The starting design is a helical minibinder of 93 residues that lays its second and third helices against its target, TATA-binding protein-associated factor 172-like, from Bilateria. All structures and binding outcomes here come from a model; none is a measurement.

Target sequence: MTTRLDRLFLLLDTGSTPLVRKSAAEQLGEVQRLHPHELQNLLTKVHMYLRSPTWETRIASGQAVEAIAKNVPQWEPVGLVKKGD

Starting design: EEEEEEEEEEFRRIARRALRRLRRIRRRPPGYRGSALKRLILEMVRRAIKAGRRNPRFSEILLEYIIEVLERSPNYEAAVDFLIRALEELLAE

On binder helix 2, Leu42, Val45 and Ile49 follow a target helix from Lys70 back to Gly62. Binder Arg46 forms a salt bridge with target Glu66, and binder Lys38 hydrogen-bonds to the backbone of target Lys70. On helix 3, Leu63, Ile67 and Leu70 cover a largely nonpolar target surface that includes Leu43, Leu50, Val65 and Ala69. Several binder residues gather around Trp75, in a target loop.

Each step edits the binder and is judged against the incumbent, the best design so far.

Step 1 is p.Tyr32Asn. In this variant, predicted recognition of the target is about equal to that of the starting design. Neither the aromatic ring nor the small amide holds a steady target contact here, which may explain the indifference. Tyrosine stays.

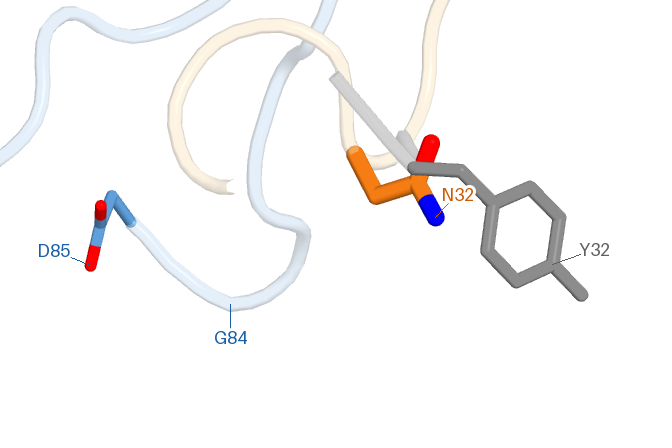
Binder edit p.Tyr32Asn with target Gly84 and Asp85, showing the old side chain in gray, the new in orange and target residues in blue. Throughout, dashed lines are the polar contacts of just the one model drawn; only those that persist from model to model count as bonds in the text.

Step 2 combines p.Leu37Phe and p.Ile66Val, which probably leave the binder holding the target more tightly in the model. Phe37, like the leucine, lies against target Trp75, but offers ring-to-ring packing. Val66 settles against target Val65, which the isoleucine only grazed. Binder Ile41 loses target Trp75, and binder Leu70 loses target Val72. Either edit could supply the gain, and both enter the incumbent.

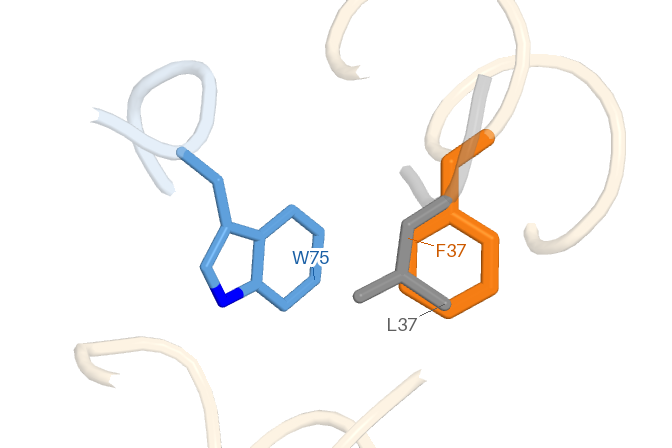
Binder edit p.Leu37Phe with target Trp75.

In step 3, it is through p.Leu63Met and p.Ser73Ala that the binder is modified, and its predicted affinity falls sharply. Leu63 spans target Leu50, Gly62 and Val65, whereas the flexible methionine keeps only Leu50. Ala73 nearly loses the serine's contact with target Trp75, and helix 2 contacts shift. Poorer filling of the nonpolar surface is a plausible cause, though the edits are not separated. Both are dropped.

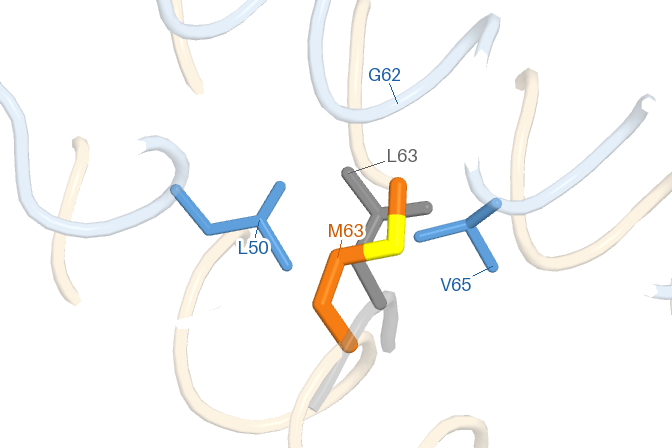
Binder edit p.Leu63Met with target Leu50, Gly62 and Val65.

What p.Val45Ala does in step 4, basically, is boost computed binding. Valine touches target Val65 and Glu66; alanine touches only Glu66, while binder Leu70 regains target Val72. A smaller side chain may let the helices seat more comfortably, and alanine also favors helical structure. Ala45 joins the incumbent.

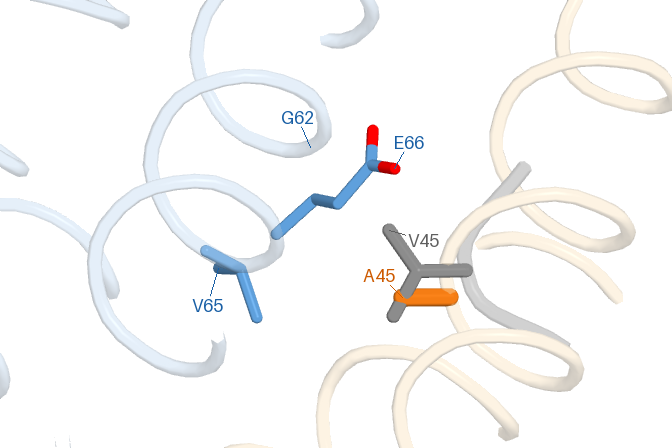
Binder edit p.Val45Ala with target Gly62, Val65 and Glu66.

Step 5 pairs p.Gly34Asp with p.Leu70Tyr, and predicted recognition is far poorer than in the incumbent. Gly34 makes a backbone hydrogen bond to target Glu76; aspartate gives this up and rests against target Gln74. Tyr70 keeps target Ala69, Val72 and Trp75 but loses Leu43. An acid near target Glu76 and a bulky polar ring in a leucine's place are both suspects. Neither is kept.

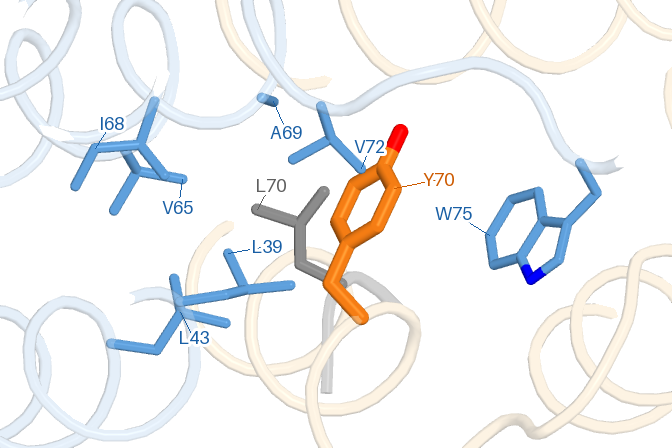
Binder edit p.Leu70Tyr with target Leu39, Leu43, Val65, Ile68, Ala69, Val72 and Trp75.

Step 6 brings p.Phe37Arg and p.Ile49Trp, which probably leave the binder far more weakly bound, by prediction. The model cannot place this variant reliably, so its contacts are unknown. Arginine replaces the ring beside target Trp75 with a charge, and tryptophan may be too large where isoleucine meets target Gly62, Gln63 and Glu66. The incumbent stands.

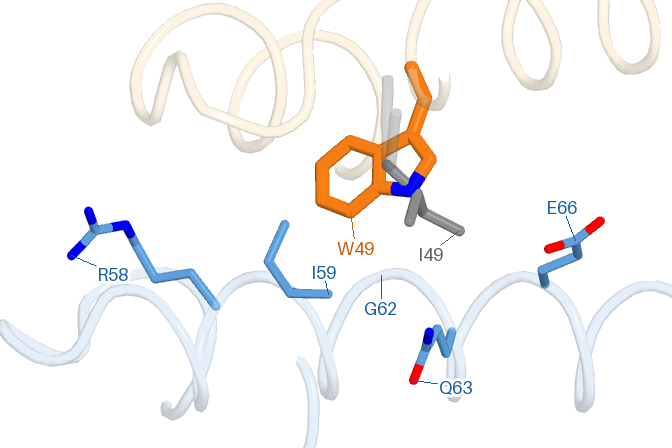
Binder edit p.Ile49Trp with target Arg58, Ile59, Gly62, Gln63 and Glu66.

Step 7 modifies the binder through p.Ala45Tyr, and its predicted affinity drops steeply. Alanine sits against target Glu66; with tyrosine, no dependable binding arrangement emerges. Since alanine also outperforms valine, we can infer that this position has little room. Alanine stays.

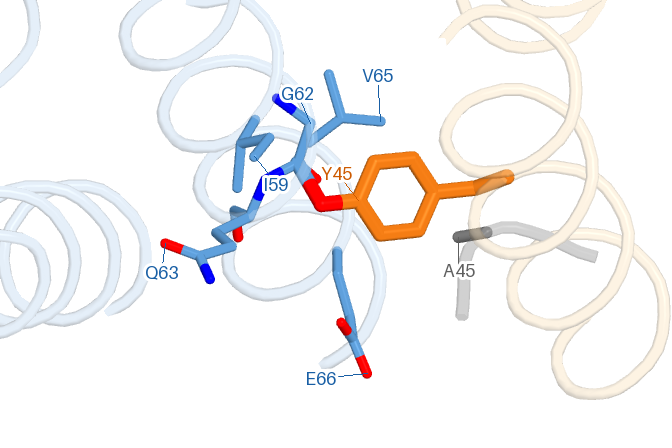
Binder edit p.Ala45Tyr with target Ile59, Gly62, Gln63, Val65 and Glu66.

What p.Ile49Ser and p.Arg53Tyr do in step 8 is greatly reduce modelled binding. Serine retains target Gly62 but no longer reaches Gln63 or Glu66. Tyr53 lies on target Trp55, as arginine does, and binder Lys38 loses a hydrogen bond to the backbone of target Val72. A small polar residue may underfill position 49, but the tyrosine could share the blame. Both are discarded.

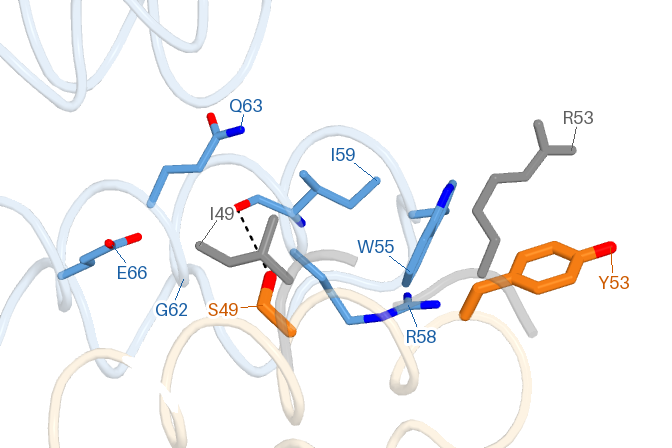
Binder edits p.Ile49Ser and p.Arg53Tyr with target Trp55, Arg58, Ile59, Gly62, Gln63 and Glu66.

In step 9's variant, carrying p.Glu60Arg and p.Glu71Ala, predicted recognition improves over the incumbent. Glu60 is by now only brushing target Leu50 and Arg51, and arginine puts a like charge near that Arg51. Ala71 largely withdraws from target Gln40 and Leu43, giving up a backbone hydrogen bond to Gln40. Binder Ile67 picks up Leu43, which may help, but the contacts do not really explain the gain. Both edits carry forward.

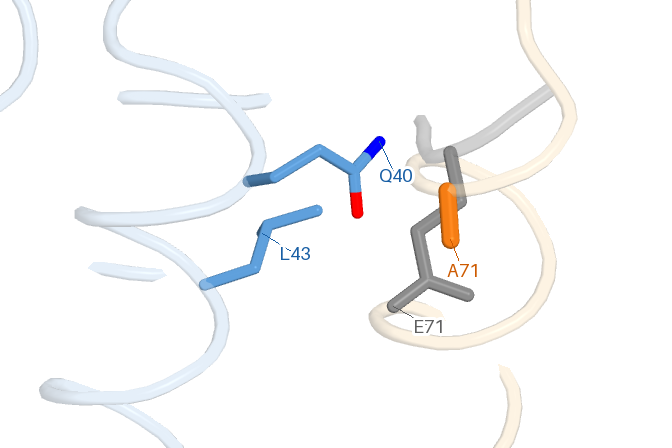
Binder edit p.Glu71Ala with target Gln40 and Leu43.

Step 10, p.Ile49Phe, probably leaves the modelled binder less tightly bound. The ring meets the same target residues as isoleucine, Gly62, Gln63 and Glu66, and binder Leu70 gains target Trp75. Contacts alone do not account for the loss; perhaps a flat ring fits this helix surface less well than a branched chain. Isoleucine stays.

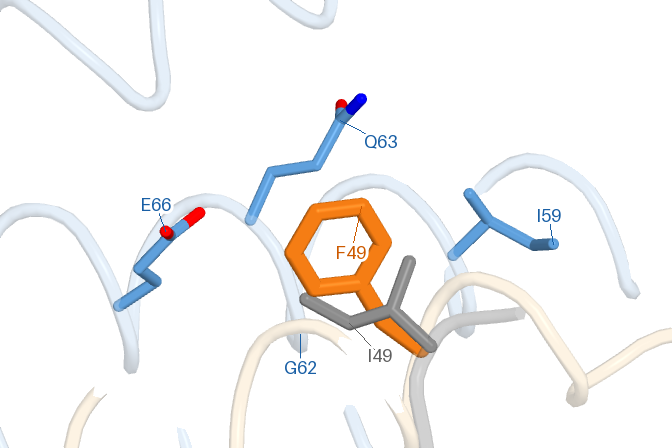
Binder edit p.Ile49Phe with target Ile59, Gly62, Gln63 and Glu66.

Step 11 alters the binder through p.Arg53Met and p.Leu63Ile, and expected affinity falls. Position 53 still touches target Trp55, and position 63 still touches target Leu50, Gly62 and Val65. The cause may be subtler: methionine lacks a positive charge to set against the tryptophan ring, and isoleucine branches closer to the backbone than leucine. Neither edit is adopted.

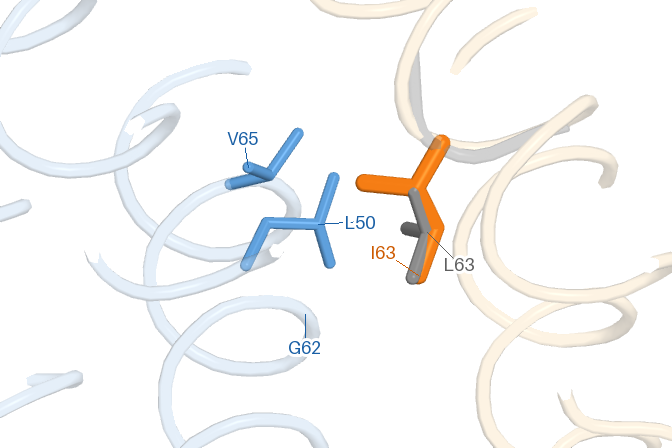
Binder edit p.Leu63Ile with target Leu50, Gly62 and Val65.

What p.Ser35Arg and p.Ser59Phe do in step 12, basically, is leave predicted binding about where it was. Either residue at position 35 just skims target Gln74. Ser59 has no steady partner, whereas phenylalanine reaches target Leu50, Trp55, Arg58 and Ile59. The broader interface brings no evident benefit, and the incumbent remains.

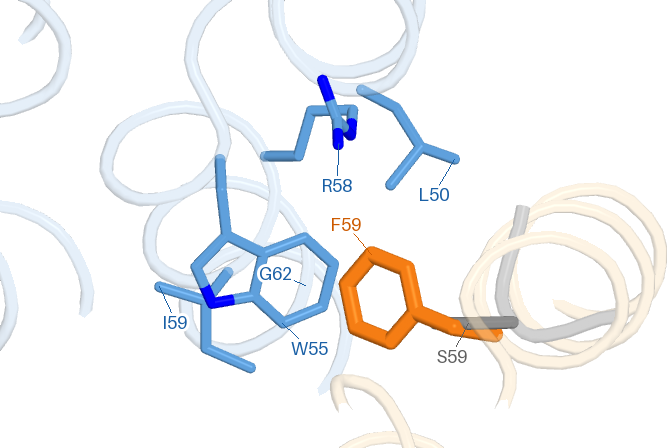
Binder edit p.Ser59Phe with target Leu50, Trp55, Arg58, Ile59 and Gly62.

Step 13 joins p.Arg39Tyr to p.Ile49Phe, and computed recognition is poorer than in the incumbent. Position 39 has no lasting target contact with either side chain, while Phe49 again meets target Gly62, Gln63 and Glu66. Because p.Ile49Phe is unfavorable alone, it is the likelier cause. Both edits are set aside.

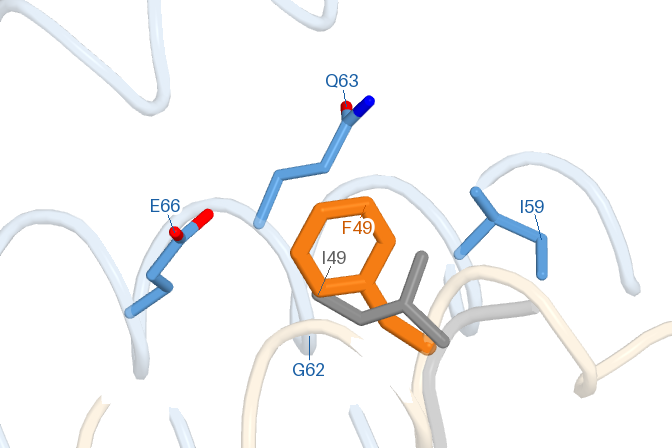
Binder edit p.Ile49Phe with target Ile59, Gly62, Gln63 and Glu66.

Step 14, with p.Ile41Val and p.Tyr76Phe, probably leaves the binder about as tightly bound in the model. Shortening residue 41 removes only a marginal contact with target Ala69. On helix 4, Phe76 keeps the tyrosine's contact with target Trp75 and adds Glu76. The main packing seems preserved, and the incumbent is unchanged.

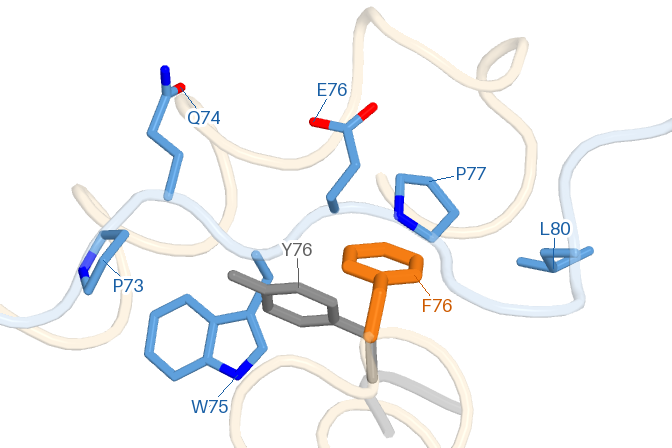
Binder edit p.Tyr76Phe with target Pro73, Gln74, Trp75, Glu76, Pro77 and Leu80.

In step 15, the binder is modified through p.Lys38Glu and p.Ile67Ser, and predicted affinity plunges. The variant has no trustworthy placement on the target. In the incumbent, Lys38 hydrogen-bonds to the backbone of target Lys70, and Ile67 covers target Leu43, His47 and Val65. Glutamate cannot donate that bond, and serine offers little nonpolar surface, so either loss could be decisive. Both edits are rejected.

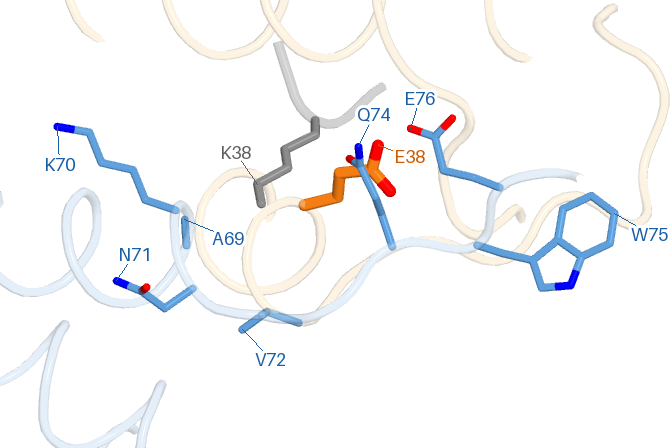
Binder edit p.Lys38Glu, laid onto the earlier design's pose, with target Ala69, Lys70, Asn71, Val72, Gln74, Trp75 and Glu76.

What p.Ser35Pro and p.Tyr76Phe do in step 16 is leave expected binding roughly as it was. Proline, like serine, scarcely reaches target Gln74, and Phe76 meets target Trp75 and Glu76. Position 35 appears peripheral, tolerating quite different side chains. Neither edit is retained.

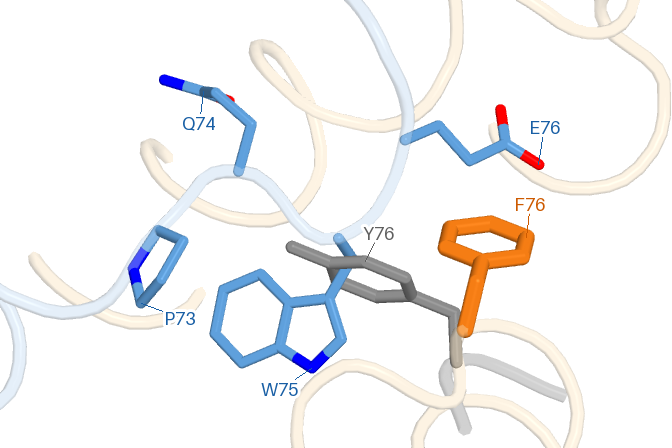
Binder edit p.Tyr76Phe with target Pro73, Gln74, Trp75 and Glu76.

Step 17 takes p.Ser59Phe alone, and predicted recognition is about equal to the incumbent's. Where serine makes no steady contact, the ring spreads across target Leu50, Trp55, Arg58, Ile59 and Gly62. Touching more of the target does not by itself make a better design. Serine stays.

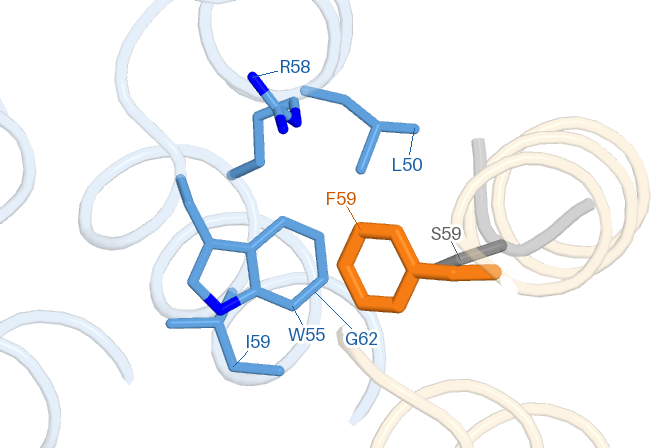
Binder edit p.Ser59Phe with target Leu50, Trp55, Arg58, Ile59 and Gly62.

Step 18 applies p.Ile49Val and p.Arg53Gln, which probably loosen the modelled binding. Valine keeps target Gly62 and Gln63 but falls short of Glu66. Glutamine keeps target Trp55 and adds Ile59, yet lacks arginine's charge. Reduced reach or lost charge could be responsible, and neither edit is kept.

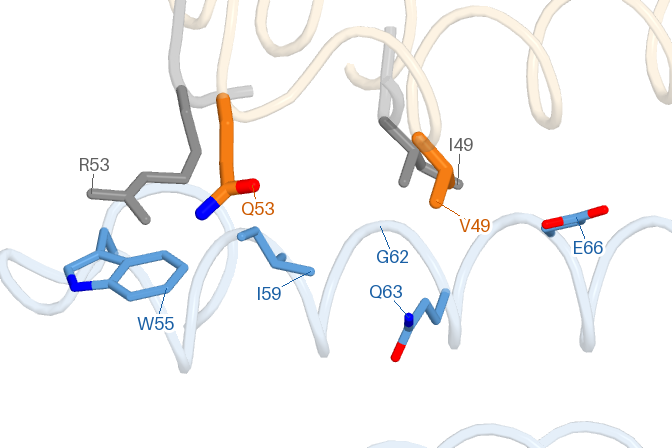
Binder edits p.Ile49Val and p.Arg53Gln with target Trp55, Ile59, Gly62, Gln63 and Glu66.

In step 19, it is through p.Tyr76Phe alone that the binder is modified, and predicted affinity holds roughly steady. Both rings lie against target Trp75, suggesting that the hydroxyl contributes little. Tyrosine stays.

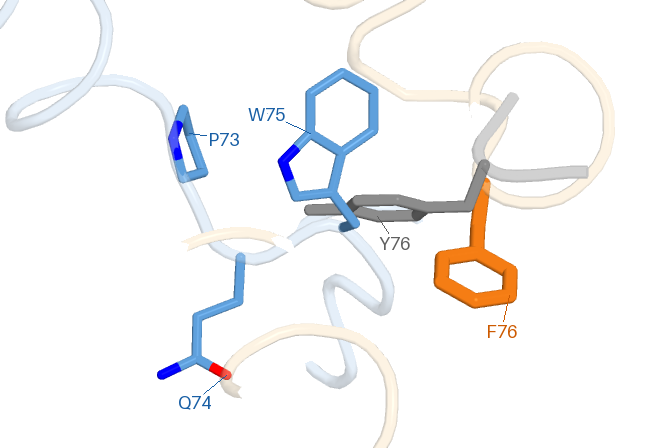
Binder edit p.Tyr76Phe with target Pro73, Gln74 and Trp75.

The best design overall is therefore the incumbent from step 9, carrying p.Leu37Phe, p.Val45Ala, p.Glu60Arg, p.Ile66Val and p.Glu71Ala. It is predicted to bind far better than the starting design, with a confidently modelled interface. In that final model, binder Tyr32 rests on target Pro77 and Leu80, while Phe37 is no longer among the steady contacts.

Final design: EEEEEEEEEEFRRIARRALRRLRRIRRRPPGYRGSAFKRLILEMARRAIKAGRRNPRFSRILLEYVIEVLARSPNYEAAVDFLIRALEELLAE

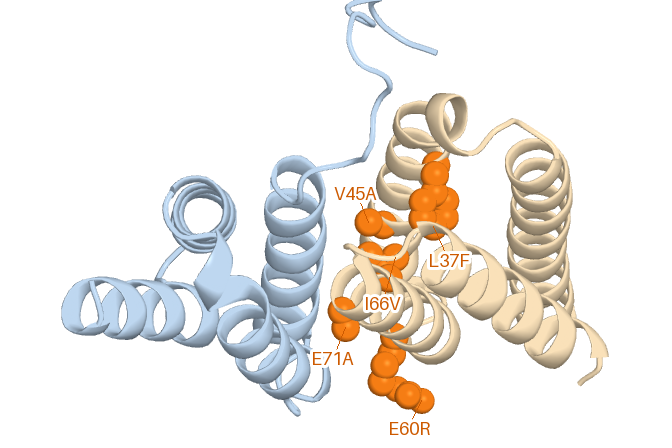
The whole final complex, with the target pale blue, the binder pale orange and side chains that differ from the start as orange spheres.

The predictions favor a closely fitted aliphatic core. On helix 3, binder Leu63, Val66, Ile67 and Leu70 cover the target surface formed by Leu43, Leu50, Val65 and Ala69. On helix 2, position 45 does best with a small alanine, the only gain traced to a single edit, and position 49 with isoleucine against target Gly62, Gln63 and Glu66.

Around this core, the favored design keeps binder Lys38 at the backbone of target Lys70, Arg53 on target Trp55 and a ring at position 76 against target Trp75. It also retains the untested salt bridges from binder Arg46 to target Glu66 and from binder Glu64 to target Arg51. Arg60 and Ala71 are supported only as a pair, as are Phe37 and Val66.

The predictions argue most directly against aromatic bulk at binder positions 45 and 49. With less certainty, because the edits come in pairs, they discourage shrinking Ile49 or replacing Gly34, Lys38, Arg53, Leu63, Ile67 or Leu70. Added packing at position 59 earns no clear advantage: the predictions favor side chains sized to the core over a larger area of contact.